Q: The target is a bacterial transketolase-like pyrimidine-binding domain-containing protein, with the sequence MSVRKSFTQLLYDEMSLDDRIILVVGDLGWKHFDQLRLTYPDRFINVGAAEQLMVGASVGMALQGKIPVAYSMTPFTIYRPFEFIRNYLERDEIPVKLVGAGRDKDYDWLGWSHWAHDDKIHLSGFENIDKLWPKDSDEMKSIFKEFIYSNRPTYLNLSR

The starting design is a 64-residue minibinder: GRSDRVSDVFRLKLPSLGPERDLVIVIYRDRDGELRAAEFSALATASEETVLDQAYDLVDEILS

A model of the two together, with the target as the first chain:
Amino acid sequence: MSVRKSFTQLLYDEMSLDDRIILVVGDLGWKHFDQLRLTYPDRFINVGAAEQLMVGASVGMALQGKIPVAYSMTPFTIYRPFEFIRNYLERDEIPVKLVGAGRDKDYDWLGWSHWAHDDKIHLSGFENIDKLWPKDSDEMKSIFKEFIYSNRPTYLNLSR
Amino acid sequence: GRSDRVSDVFRLKLPSLGPERDLVIVIYRDRDGELRAAEFSALATASEETVLDQAYDLVDEILS
């Protein structure tokens, strides 16, 4: 099982146990979230290619006591909302869970816009944001509970 | 007018609100400088200016 598929199953299962968990996504058409979307329709929010809105709304949800998971393709998760990551996650330490789908050249055929080789460099200055690159599905399973319930802003990268 | 304590305002859709309304999330700083949030629903046809005025009015009421 891939890291991404493992994450999806873990998230789906945990959402049955804790109604504070909300998934906010930046892109339509991710079939692996279909079951989650149908099961939790008010806890799955697709904002489309508007990842600044994805992160900003997630900040608001976290401030209201929810557990928002903001998920998009890695470059879109990091670069489109970078100002909000800097201001709200790093400076104000709001515990949004950022999830980037894709590592290195996992989506090589889609070109530079989808390459995820430089997230470590561009996030390295954010000392208040925890950062995770699980190597396989076993590690994803082992860290999932700490990730989802952490009171710190956290970035999680999922290989394909 | 515009409240100087409002940091950001966001609009999004929820199925339970139906197509006619948006959820609006307002991020603001309270009198102690602490970051807070509030929310309301707005007509989906409301202009950005109208939604901002509603957000400013809400925060002014909260902080009054």

Where do they meet?

A: Three binder strands and a loop cover a mostly helical target surface, including Leu53, Ala57, Gly60, Leu63, Gln64, Phe84 and Tyr88. The target's strand residue Ile45 and loop residues Pro41 and Asp42 extend the site. All structures and binding effects here are computed, not measured.

Q: How does the binder replacement R36I change binding?

A: It erodes predicted binding. Arg36, on the third strand, only grazes target Leu63, and the variant has no reliable pose. So little contact leaves the loss unexplained.

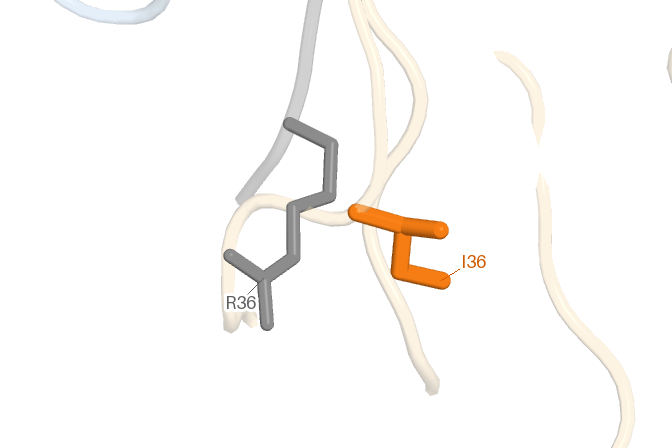
R36I overlaid on the earlier pose, with the old side chain gray and the new orange; target residues, blue elsewhere, are too distant to draw. In every panel, a dashed line is a polar contact in that particular model; only those that persist from model to model count as bonds in the text.

Q: True or false: I25V changes binding very little.

A: False; predicted binding deteriorates. Second-strand Ile25 rests against target Ala57, Gly60 and Met61. Valine is one carbon shorter and may underfill that space, though its placement is uncertain.

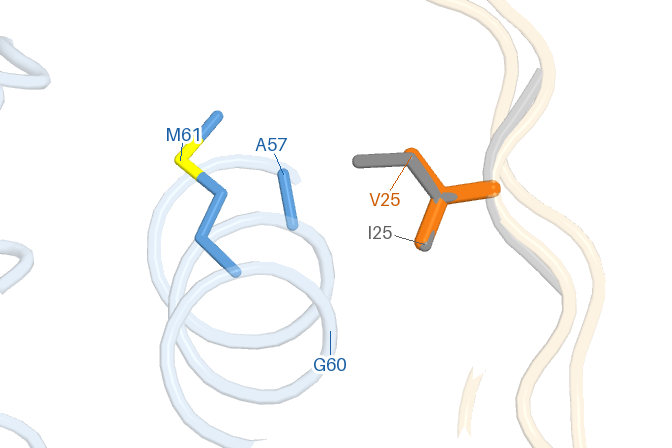
I25V with target Ala57, Gly60 and Met61.

Q: Would one expect E39L to bind less well than the working design?

A: Yes, weaker binding is expected, with no dependable pose. Third-strand Glu39 lies against target Gln64 and hydrogen-bonds to it. Leucine's side chain cannot make that bond, which probably matters.

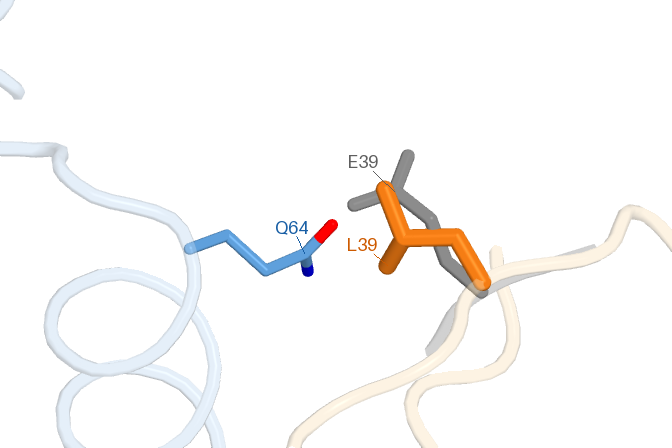
E39L on the earlier pose, with target Gln64.

Q: Does L14Q/S16D/A37V gain affinity?

A: No, predicted affinity falls, and the arrangement is unresolved. In the binder's loop, Leu14 touches target Ile45 and Ser16 hydrogen-bonds to target Asp42; aspartate could repel that acid. Valine might crowd target Gly60, Leu63 and Gln64, where binder Ala37 sits. No single cause is isolated.

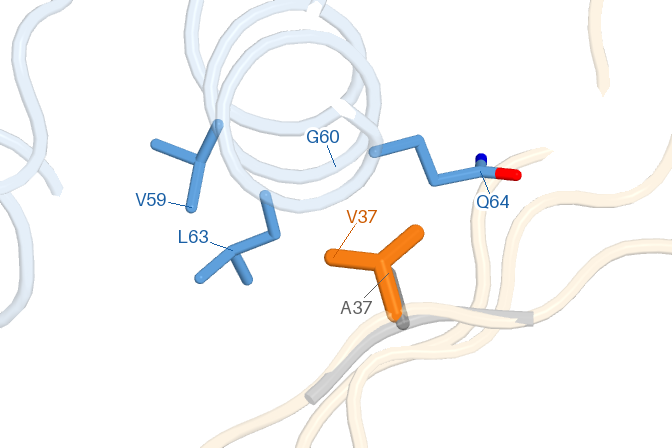
A37V on the earlier pose, with target Val59, Gly60, Leu63 and Gln64.

Q: What does D8N/F10N/S16P do?

A: It weakens modelled binding and leaves the pose in doubt. On the first strand, Asp8 hydrogen-bonds to target Tyr88, while Phe10 covers target Leu53, Gly56 and Phe84. Losing that ring, the aspartate's charge or the Ser16 hydroxyl could each contribute.

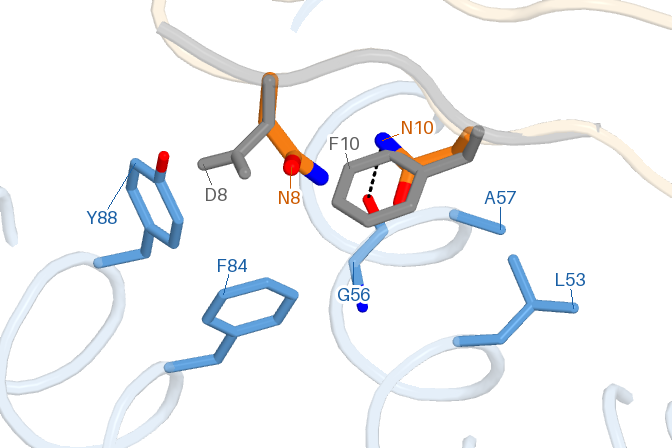
F10N and D8N with target Leu53, Gly56, Ala57, Phe84 and Tyr88.

Q: True or false: S7Y/L12R/L14I makes little difference.

A: False; computed binding worsens, without a trustworthy pose. Binder Ser7 hydrogen-bonds to target Tyr88, and binder Leu12 and Leu14 meet target Ile45. Arginine may suit that nonpolar patch poorly, but the other replacements could also be responsible.

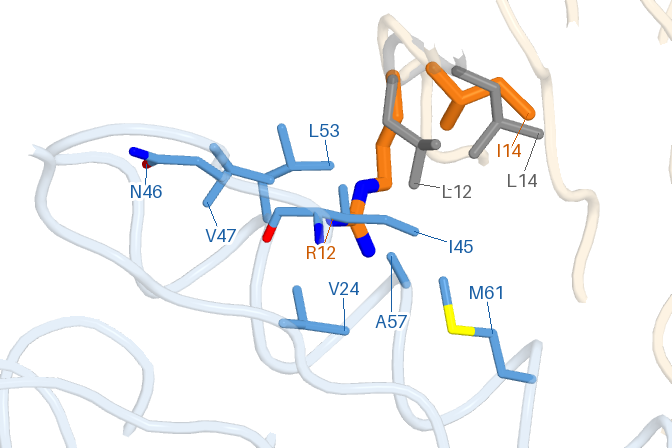
L12R and L14I on the earlier pose, with target Val24, Ile45, Asn46, Val47, Leu53, Ala57 and Met61.

Q: Should S7L/I25A/L35R bind less well?

A: Yes, that is the prediction, and its position is unsettled. Third-strand Leu35 nestles among target Leu63, Tyr88, Asp92 and Ile94. Arginine brings charge to this largely nonpolar pocket, while the variant also shortens Ile25 and removes the Ser7 hydroxyl, so the causes remain entangled.

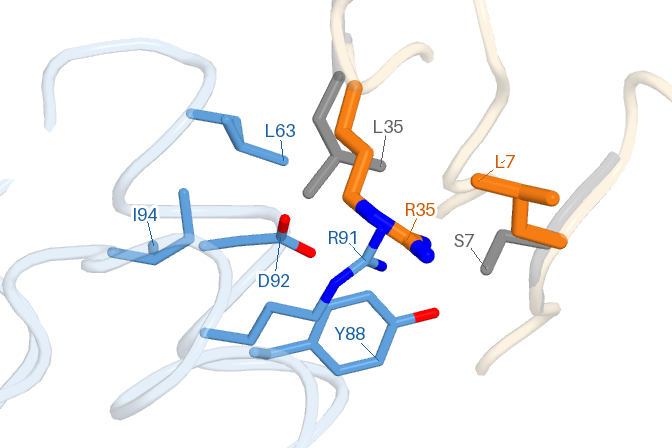
L35R and S7L on the earlier pose, with target Leu63, Tyr88, Arg91, Asp92 and Ile94.

Q: Does P15E/I25V/E39Q raise affinity?

A: No, modelled affinity drops, and no clear pose emerges. Binder Pro15 ordinarily leans on target Pro41, and glutamine could still hydrogen-bond to target Gln64. Since I25V is unfavorable alone, this says little about either companion.

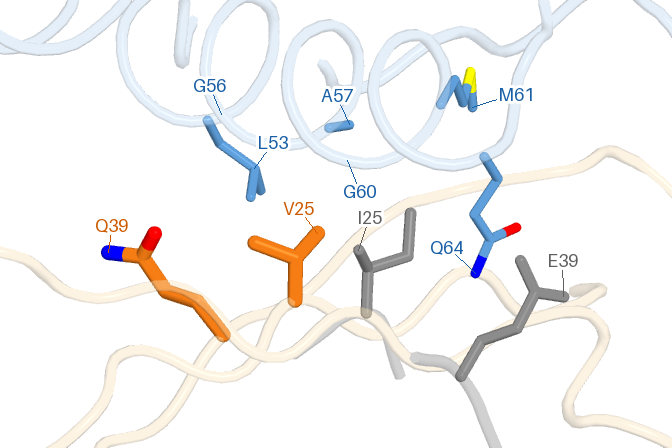
I25V and E39Q with target Leu53, Gly56, Ala57, Gly60, Met61 and Gln64.

Q: How does S7F/L35G/E39D affect binding?

A: It lowers predicted binding, with uncertain geometry. Glycine removes the Leu35 side chain, aspartate may fall short of target Gln64, and phenylalanine lacks the hydroxyl that bonds to target Tyr88. Any of these could matter.

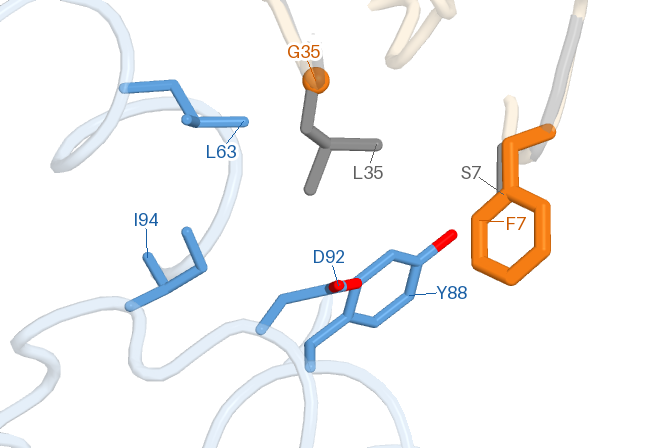
L35G and S7F on the earlier pose, with target Leu63, Tyr88, Asp92 and Ile94.

Q: True or false: D8I leaves binding about the same.

A: False; predicted binding declines, and the variant cannot be placed reliably. Binder Asp8 contacts target Phe84 and Tyr88. Isoleucine might seem suited to those rings, but its side chain cannot accept the tyrosine's hydrogen bond, a plausible cost.

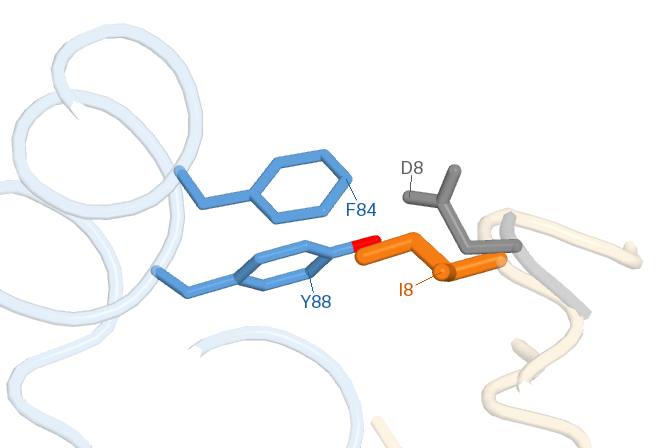
D8I on the earlier pose, with target Phe84 and Tyr88.

Q: Would one expect weaker binding from R11Q/P15H/D32A?

A: No, much better binding is expected, and this becomes the working design. Binder His15 keeps the contact with target Pro41 and adds a backbone hydrogen bond to target Asp42. Binder Gln11, like the arginine, just brushes target Leu53, and loop position 32 has no steady contact before or after. Binder Ser7 loses its bond to target Tyr88. The new loop bond may help, but no replacement can be credited alone.

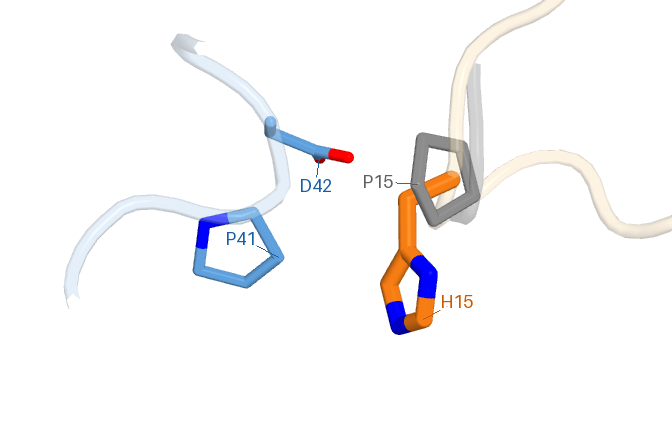
P15H with target Pro41 and Asp42.

Q: Does L35M gain affinity?

A: No, predicted affinity falls sharply, with no dependable pose. Binder Leu35 now contacts target Leu63, Tyr88 and Asp92. Methionine is also nonpolar but unbranched and more flexible, suggesting that this pocket favors leucine's particular shape.

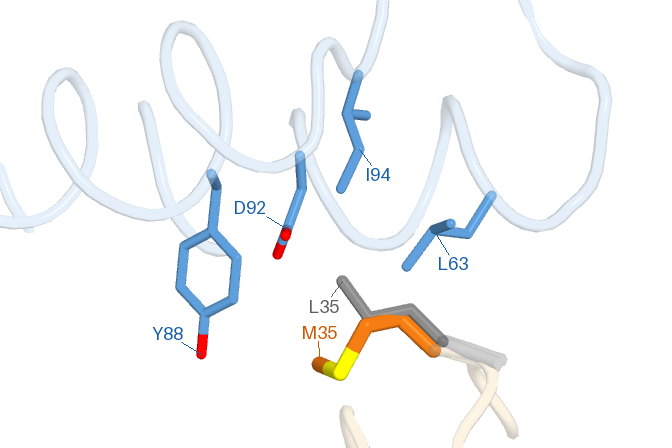
L35M with target Leu63, Tyr88, Asp92 and Ile94.

Q: What does A37G do to binding?

A: It boosts predicted binding and joins the working design. Binder Ala37 presses against target Gly60, Leu63 and Gln64, whereas glycine hardly reaches them. Reduced contact does not itself explain the gain, but removing the methyl may let the strand settle against the helix.

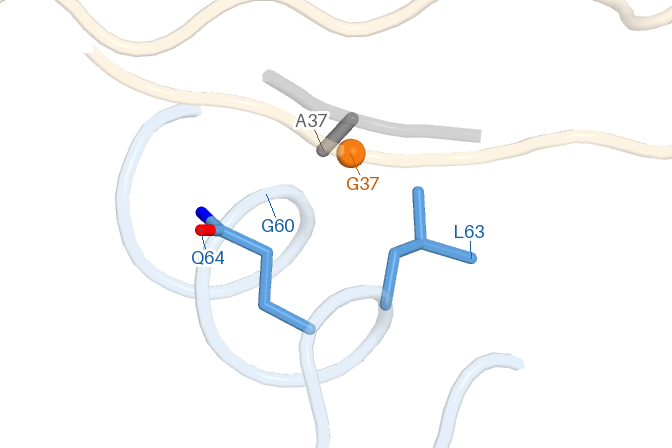
A37G with target Gly60, Leu63 and Gln64.

Q: True or false: L12F/L35I/R36H changes binding very little.

A: False; modelled binding deteriorates greatly, and the pose is doubtful. Phenylalanine adds bulk beside target Ile45, isoleucine shifts the branch that faces target Leu63 and Tyr88, and histidine replaces the marginally contacting Arg36. The result fits a preference for binder Leu35 without isolating it.

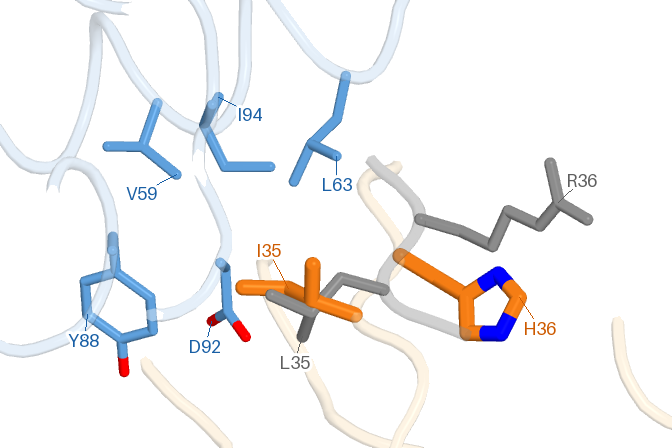
L35I and R36H with target Val59, Leu63, Tyr88, Asp92 and Ile94.

Q: Should L14Y/L35F/A38I bind less well?

A: Yes, far weaker binding is expected, with no settled arrangement. All three enlarge binder side chains: Leu14 against target Asp42 and Ile45, Leu35 in its pocket, and Ala38, which skims target Gln64. Crowding is plausible, though its source is unclear.

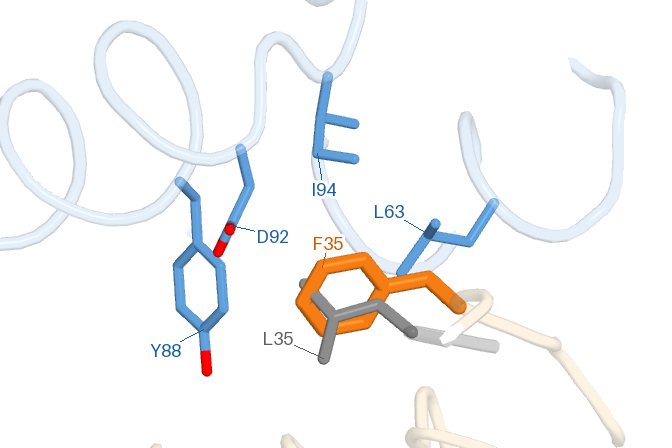
L35F on the earlier pose, with target Leu63, Tyr88, Asp92 and Ile94.

Q: Does R29T improve affinity?

A: No, computed affinity drops steeply, without a reliable pose. Second-strand Arg29 forms a salt bridge with target Asp92 in the starting design but only grazes it in the working design. Lost charge attraction might contribute, although such slight contact cannot account for the size of the drop.

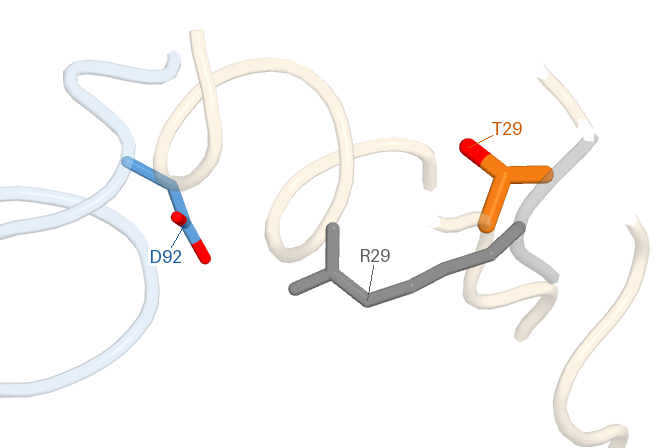
R29T on the earlier pose, with target Asp92.

Q: Which design is best overall?

A: The one carrying R11Q/P15H/D32A/A37G, with a confidently modelled interface and far better predicted binding than the start. Its sequence is GRSDRVSDVFQLKLHSLGPERDLVIVIYRDRAGELRGAEFSALATASEETVLDQAYDLVDEILS

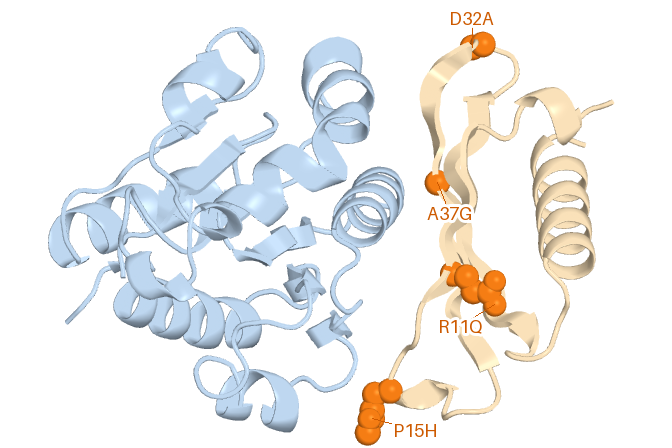
The final complex, with the target pale blue, the binder pale orange and side chains that differ from the start as orange spheres.

Q: What does this target want from a binder?

A: The predictions favor a closely fitted nonpolar center. Binder Phe10, Ile25, Ile27 and Leu35 cover the target helices from Leu53 to Leu63, plus Phe84 and Tyr88, while binder Leu12 and Leu14 cover target Ile45. Around them, binder Asp8, Ser16 and Glu39 hydrogen-bond to target Tyr88, Asp42 and Gln64, respectively.

They also favor glycine at binder position 37, and the combination of Gln11, His15 and Ala32, with histidine against target Pro41. They argue against shortening Ile25, reshaping Leu35, making Asp8 or Glu39 nonpolar, or assuming that the binder's lightly contacting Arg29 and Arg36 are free to change.